Side-chain requirements of a minibinder designed against a bacterial cofactor biosynthesis protein

The target was a bacterial dinitrogenase iron-molybdenum cofactor biosynthesis protein, or possibly one domain of it, with the sequence: MIRIACATDDDVHFYHGHFGDAPYYLIYEMEEDGRYSVAERIENTAPEERMHGDPEKAKGIMEIMKKEFVDVLINIQFGPNIKRIRKNFVPVLSNIKEIEPALNHLANRMGEIKEELKNQEKKIIILP

Its binding site lay where a helix, strands and loops came together. The starting design was a 70-residue helical minibinder with the sequence: SLFSREELERIFRQAFEQFFNDNPDLSREGKEEGAYALAKALIAEYPGRIGLSRAVRVIRQVLADLFAAQ

Predicted complex (target, then binder):
């Protein structure tokens, strides 16, 4: 089983901007046979909550993803953070705009994802 | 069979308390980072026994409790 963070603003399509700028994320759990379901919905933190003083509240979305035991990040673009992402997560760059159609394709790549998870610096996987 | 919430709490609390006691000079951020690394190792030790959404919630609660008790 792997955990996949999908950047979105409508539950259906990937976010149109960079992965880190999405208003929220759907965390999917995908089983070995490629079946998947939504496990969590993670809000990108409101600025006001981050400004209530403590430096610990100013955590980036990448720290949240680590604490959610996410293996894979998927969106249509990642922006300049890709090098930091590749150290901790398998990045999936999707040319498919709809989340679940993209996950159906990703299900055929489970062996490749698992192999990349063993590497210190993960390769980018491109869908389709 | 999945561990109950109470069993998960005991597993994580015992491991985190030991880690904090062994590393008293770590910053709060260092203790938190180490606790999550330890939790990941524990999850791998018990394949199929730990639901991850529940583990996330239990870990947050245990860490909140331990930091409050400092």
């Amino acid at each position: 089983m792997i955990r996949i963070a999908c950047a979105t603003d409508d539950d259906v399509h990937f976010y149109h901007g960079h992965f880190g700028d999405a208003p929220y994320y759907l965390i999917y759990e995908m089983e070995e046979d490629g079946r998947y379901s939504v496990a969590e919905r993670i809000e990108n933190t409101a600025p006001e909550e981050r400004m209530h003083g403590d430096p610990e509240k100013a955590k980036g979305i990448m720290e949240i993803m680590k604490k959610e035991f996410v293996d894979v990040l998927i969106n249509i673009q990642f922006g300049p953070n890709i090098k930091r992402i590749r150290k901790n997560f398998v990045p999936v760059l999707s040319n498919i705009k709809e989340i679940e159609p993209a996950l159906n394709h990703l299900a055929n790549r489970m062996g490749e994802i698992k192999e990349e998870l063993k590497n210190q610096e993960k390769k980018i996987i491109i869908l389709p | 069979s999945l561990f109950s919430r109470e069993e998960l709490e005991r597993i994580f609390r015992q491991a985190f308390e030991q880690f904090f006691n062994d590393n008293p000079d770590l910053s709060r951020e260092g203790k938190e980072e180490g606790a999550y690394a330890l939790a990941k190792a524990l999850i791998a030790e018990y394949p199929g026994r730990i639901g991850l959404s529940r583990a996330v919630r239990v870990i947050r609660q245990v860490l909140a409790d331990l930091f409050a008790a400092q």

On the target, the helix presented Glu63, Lys66, Lys67 and Glu68, the strands Arg3, Glu29 and Ala39, and the loops Met1, Phe69 and Asp71. The binder faced this surface with its second and third helices. Each trial mutated the best design so far, called the baseline, and was compared with it. All structures and binding outcomes were computational predictions, and none was measured experimentally.

In the first trial, the Tyr36Gln variant was predicted to be a far weaker binder than the baseline. Tyr36, on the binder's second helix, had rested against target Lys67, whereas the variant could not be placed reliably on the target. An aromatic ring offers a broad face to the hydrocarbon stem of a lysine, and the smaller, polar glutamine probably could not replace it.

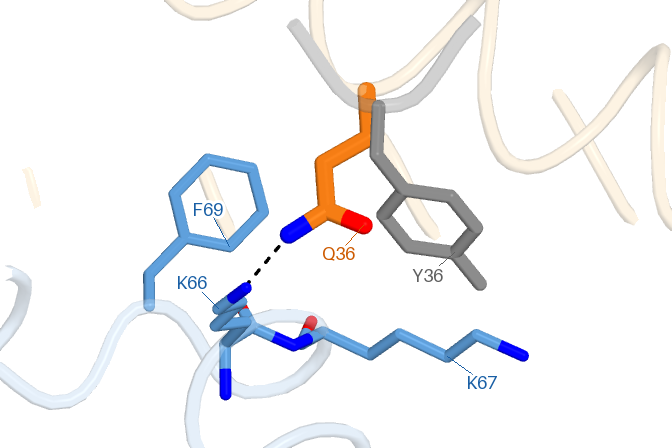
Tyr36Gln, with the old side chain in gray, the new one in orange, and target Lys66, Lys67 and Phe69 in blue. Only one of the repeated predictions is pictured each time, with dashes for its possible hydrogen bonds; the description keeps to bonds found in a majority of the models.

As I read the prediction, Ser53Lys was a large loss for binding. Ser53, on the binder's third helix, had touched target Glu40 and hydrogen-bonded to it. Lysine might have paired with that acid, but no dependable binding arrangement emerged, perhaps because its long side chain did not fit there.

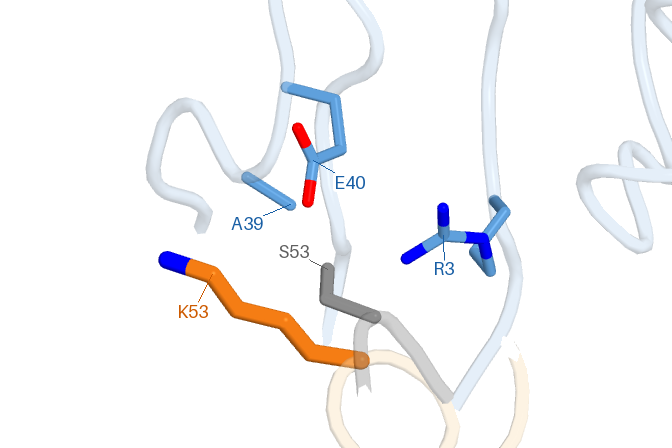
Ser53Lys beside target Arg3, Ala39 and Glu40.

Binding was next examined for Glu17Leu, and the computed result was parity with the baseline. Neither residue at this first-helix position kept a steady contact with the target, which may explain why exchanging a charge for a hydrocarbon mattered little. The mutation was not retained.

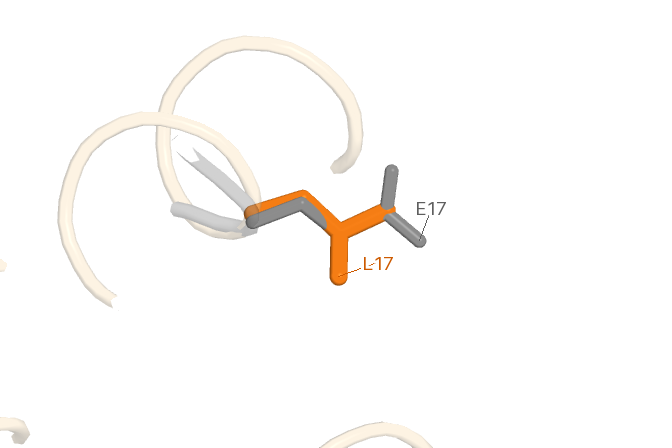
Glu17Leu, with no target residue near enough to be drawn.

The Leu52Lys variant was predicted to bind more weakly than the baseline. Leu52, on the binder's third helix, had lain against target Met1 and Arg3. Lysine kept both contacts, reached target Phe69 and formed a salt bridge with target Asp71, while binder Ser53 lost its hold on target Glu40. The new ion pair may not have repaid the cost of placing a positive charge in a partly nonpolar site beside an arginine.

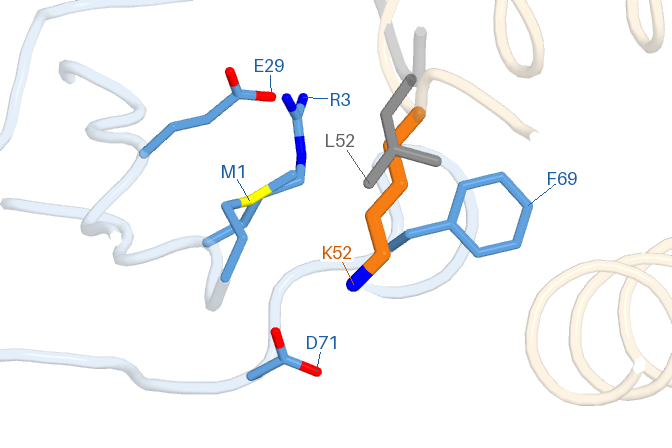
Leu52Lys among target Met1, Arg3, Glu29, Phe69 and Asp71.

Glu32Asp amounted to a large loss in predicted binding. From the binder's second helix, Glu32 had formed salt bridges with target Lys59 and Lys67 and had also leaned on the latter. With aspartate, the binder's placement became uncertain. The charge was unchanged but the side chain was one methylene shorter, which suggested that reach mattered.

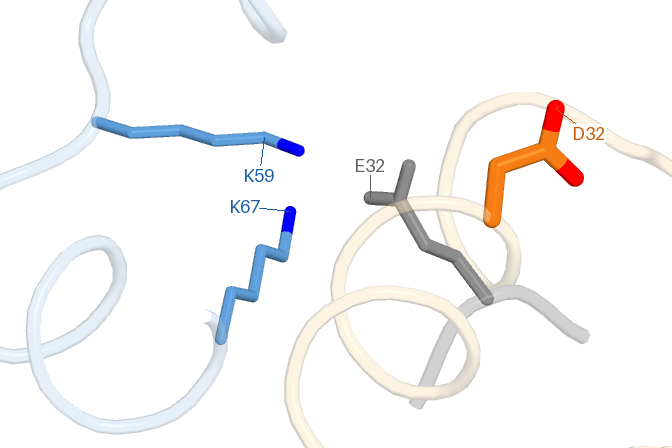
Glu32Asp, superimposed on the earlier design's pose, with target Lys59 and Lys67.

When Glu32Leu was examined, the modelled result was a large loss relative to the baseline. Leucine offered nonpolar surface but no charge to pair with the two target lysines, and no credible complex was obtained. Taken with the aspartate result, this implied that the position needed both the length and the charge of glutamate.

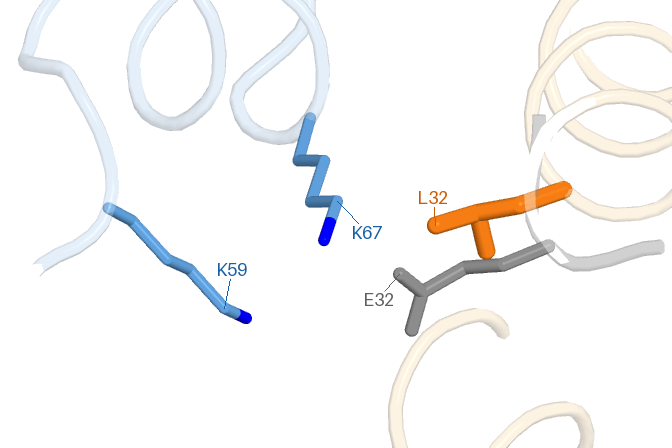
Glu32Leu near target Lys59 and Lys67.

The Leu52Gln variant was computed to be a much weaker binder than the baseline. Leucine's contacts with target Met1 and Arg3 gave way to an ill-defined binding mode. Glutamine is of broadly similar size, so its polar amide was the likely liability against a methionine and the stem of an arginine.

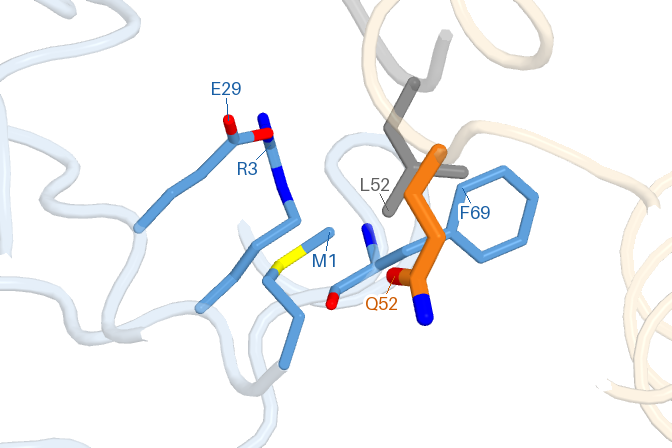
Leu52Gln with target Met1, Arg3, Glu29 and Phe69.

By my reading, Leu52Asp was also a large loss for predicted binding. The binder again lacked a settled position. Aspartate was probably too short and polar to cover target Met1 and Arg3 as leucine had, and nearby target Glu29 may have repelled it. Lysine's long hydrocarbon stem could explain why it had been less damaging.

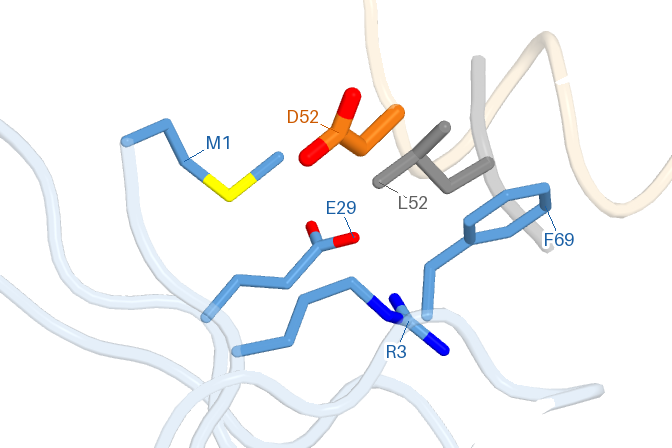
Leu52Asp with target Met1, Arg3, Glu29 and Phe69.

For Arg28Lys + Glu32Trp + Leu52Pro, the predicted result was a large loss against the baseline. Binder Arg28 had no lasting target contact, but Glu32 had paired with the target lysines and Leu52 had covered target Met1 and Arg3. The variant gave no trustworthy complex. Losing the acid and putting proline in a helix were both plausible causes, which this trial could not separate.

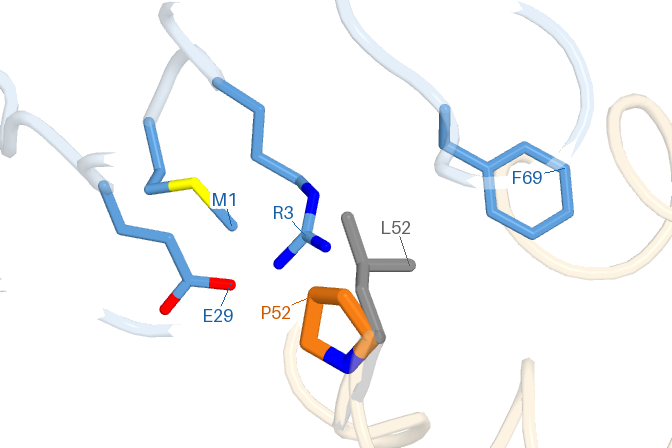
Leu52Pro, with the variant overlaid on the earlier design's pose, near target Met1, Arg3, Glu29 and Phe69.

The Lys40Met variant was predicted to bind far more weakly than the baseline. Lys40, on the binder's second helix, had only grazed target Phe69, yet methionine left the binder without a reliable placement. So slight a contact did not explain the loss.

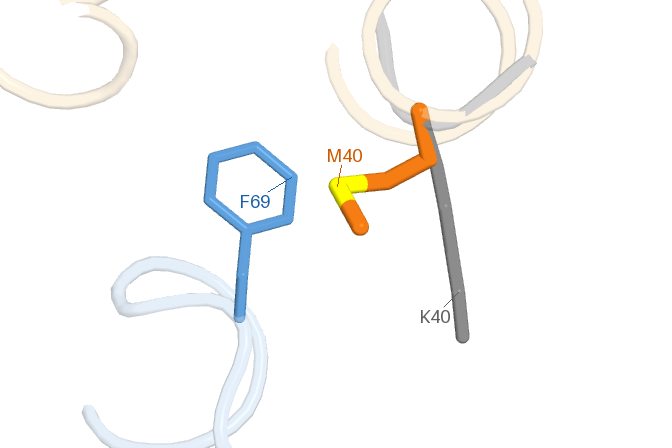
Lys40Met, superimposed on the earlier design's pose, beside target Phe69.

I read Arg28His as making no real difference to predicted binding. Neither arginine nor histidine at this second-helix position engaged the target steadily, so there was apparently little to lose or gain. The starting design remained the baseline.

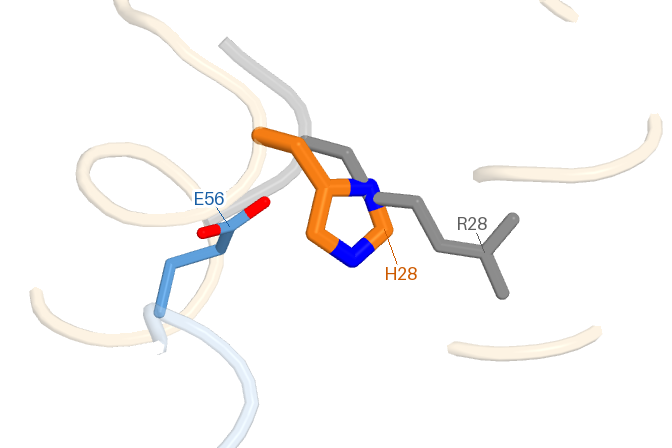
Arg28His with target Glu56.

Binding was then examined for Glu32Ala + Ile59Val + Arg60Lys, and the computed result was a large loss. In the baseline, binder Glu32 had bridged to the target lysines, while on the third helix Ile59 had touched target Phe69 and Arg60 had paired with target Glu68. All three side chains became smaller, and no convincing complex remained. Removing Glu32 might have sufficed, given the earlier single mutations, but the other changes could have contributed.

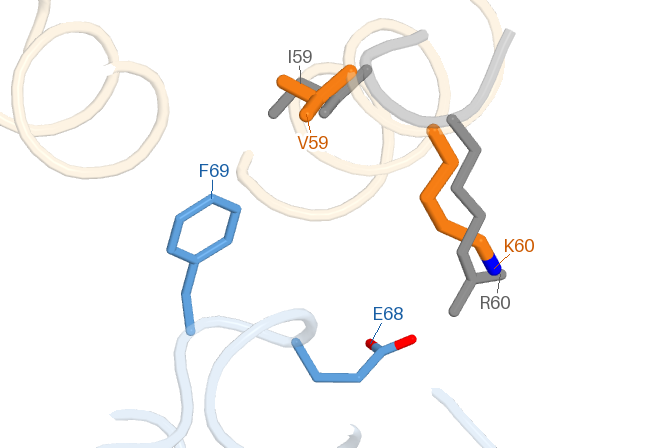
Ile59Val + Arg60Lys, with the variant overlaid on the earlier design's pose, near target Glu68 and Phe69.

The Leu52Met + Val56Ile + Arg60His variant was predicted to be a stronger binder than the baseline. All three mutations lay on the third helix. Met52 kept the contacts with target Met1 and Arg3 and added Phe69, while Ile56 met target Glu68 and Phe69 as valine had. His60 replaced the salt bridge to target Glu68 with a hydrogen bond to the backbone of target Lys67. Elsewhere, binder Tyr36 and Ala39 gained contact with Phe69, and binder Ser53 parted from target Glu40. Fuller burial of the target's phenyl ring was a reasonable explanation, though no single mutation could be credited. This variant became the baseline.

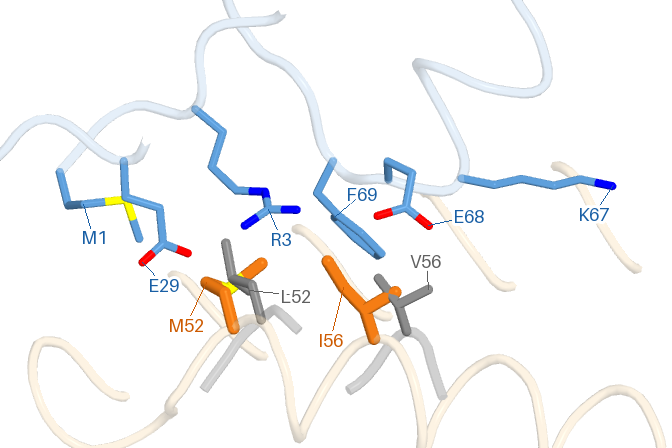
Leu52Met + Val56Ile among target Met1, Arg3, Glu29, Lys67, Glu68 and Phe69.

The reversion Ile56Val was, in my reading, neutral for predicted binding. Valine still touched target Glu68 and Phe69, and binder Ser53 gained a hydrogen bond to target Glu29. Either branched residue seemed adequate, so the preceding gain probably came from Met52, His60 or both. The baseline kept Ile56.

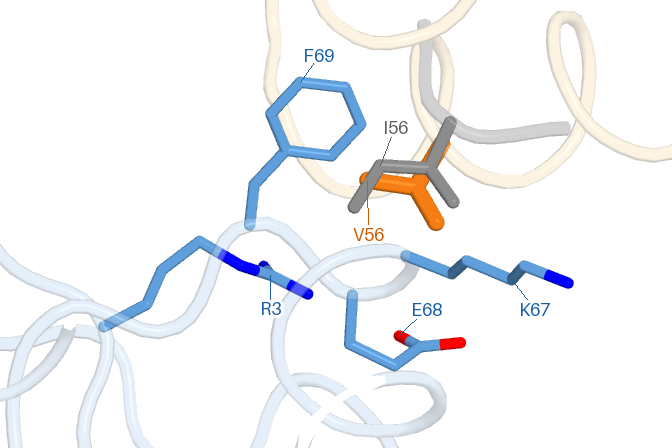
Ile56Val with target Arg3, Lys67, Glu68 and Phe69.

For Ile43Met, the modelled result was parity with the baseline. Both side chains reached from the binder's second helix to target Phe69, suggesting that this edge of the contact accepted more than one nonpolar shape. Isoleucine was retained.

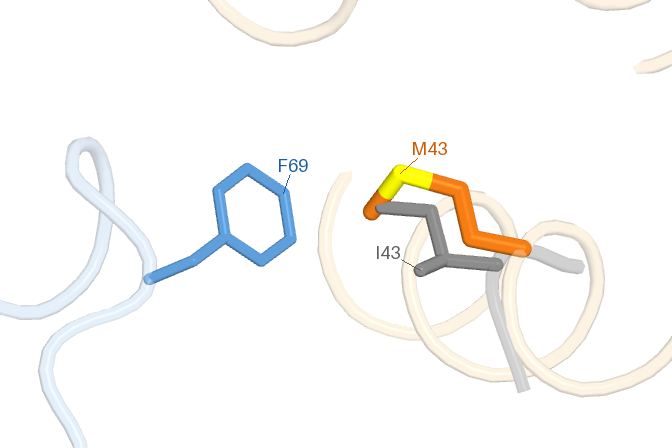
Ile43Met beside target Phe69.

The Met52Phe variant was predicted to be a far weaker binder than the baseline and was set aside. Phenylalanine touched target Met1, Arg3 and Phe69 just as methionine had, so the contacts alone did not account for the loss. A bulky, rigid ring may have fitted less comfortably than a flexible chain.

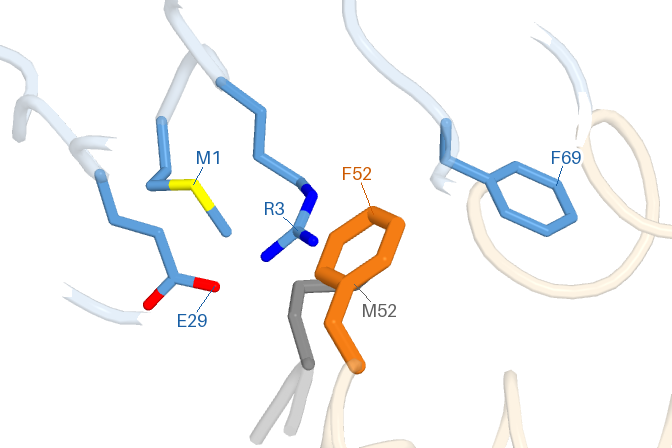
Met52Phe among target Met1, Arg3, Glu29 and Phe69.

As I interpreted it, Pro24Ala was a gain for predicted binding, and it was carried forward. The position lay in a binder loop, and neither residue made steady contact with the target. The contacts thus offered no explanation, although releasing proline's backbone constraint may have let the helices settle more favorably.

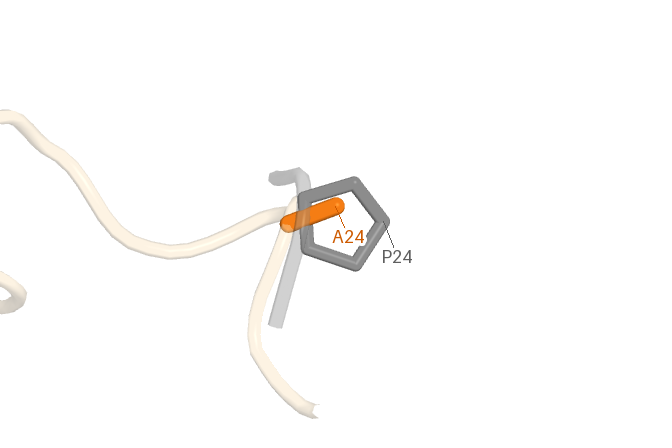
Pro24Ala, with no target residue close enough to be shown.

Binding was examined for Asn21Arg, and the computed result was a gain over the baseline, so the mutation was kept. Neither residue at this first-helix position contacted the target persistently. Arginine favors helices more than asparagine does and may have steadied the binder, but the contacts gave no evidence of a cause.

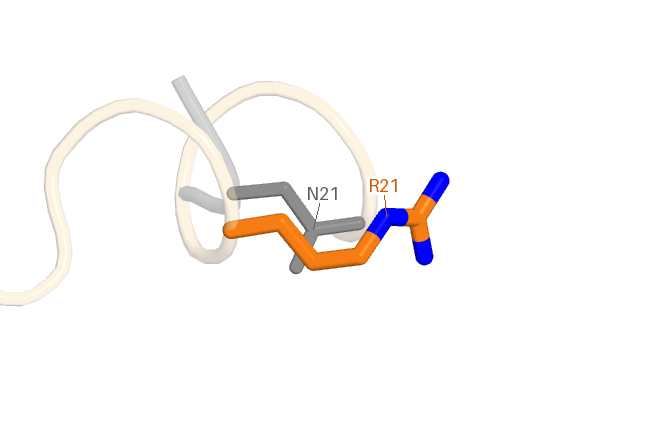
Asn21Arg, with no target residue within drawing distance.

The best design therefore carried Asn21Arg + Pro24Ala + Leu52Met + Val56Ile + Arg60His. It was predicted to bind far better than the starting design, with a confidently modelled interface, and its sequence was: SLFSREELERIFRQAFEQFFRDNADLSREGKEEGAYALAKALIAEYPGRIGMSRAIRVIHQVLADLFAAQ

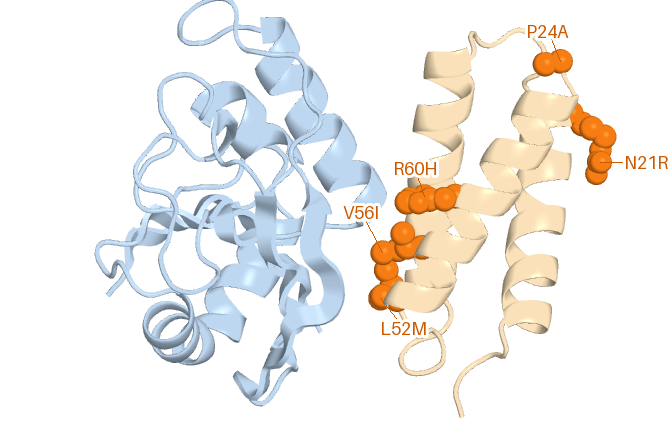
The whole final complex, with the target in pale blue, the binder in pale orange, and side chains that differ from the start as orange spheres.

Overall, the predictions favored a binder that surrounded target Phe69 with nonpolar surface, supplied by binder Tyr36, Ala39, Ile43, Met52, Ile56 and Ile59. Methionine served about as well at position 43, as did valine at 56. Position 52, which also covered target Met1 and Arg3, favored methionine or leucine over the charged, polar and aromatic residues tried. Target Lys67 formed a second anchor, held by the long acidic side chain of binder Glu32, the ring of Tyr36 and a hydrogen bond from His60 to its backbone, although histidine was never tested alone. Away from the interface, arginine at binder position 21 and alanine at 24 were preferred.

The predictions argued against shortening or neutralizing binder Glu32, exchanging Tyr36 for glutamine, and placing lysine at 53 or methionine at 40. They also cautioned against judging a design by its ion pairs, since one variant gained a salt bridge and fared worse, while another gave one up, enclosed target Phe69 more fully and fared better.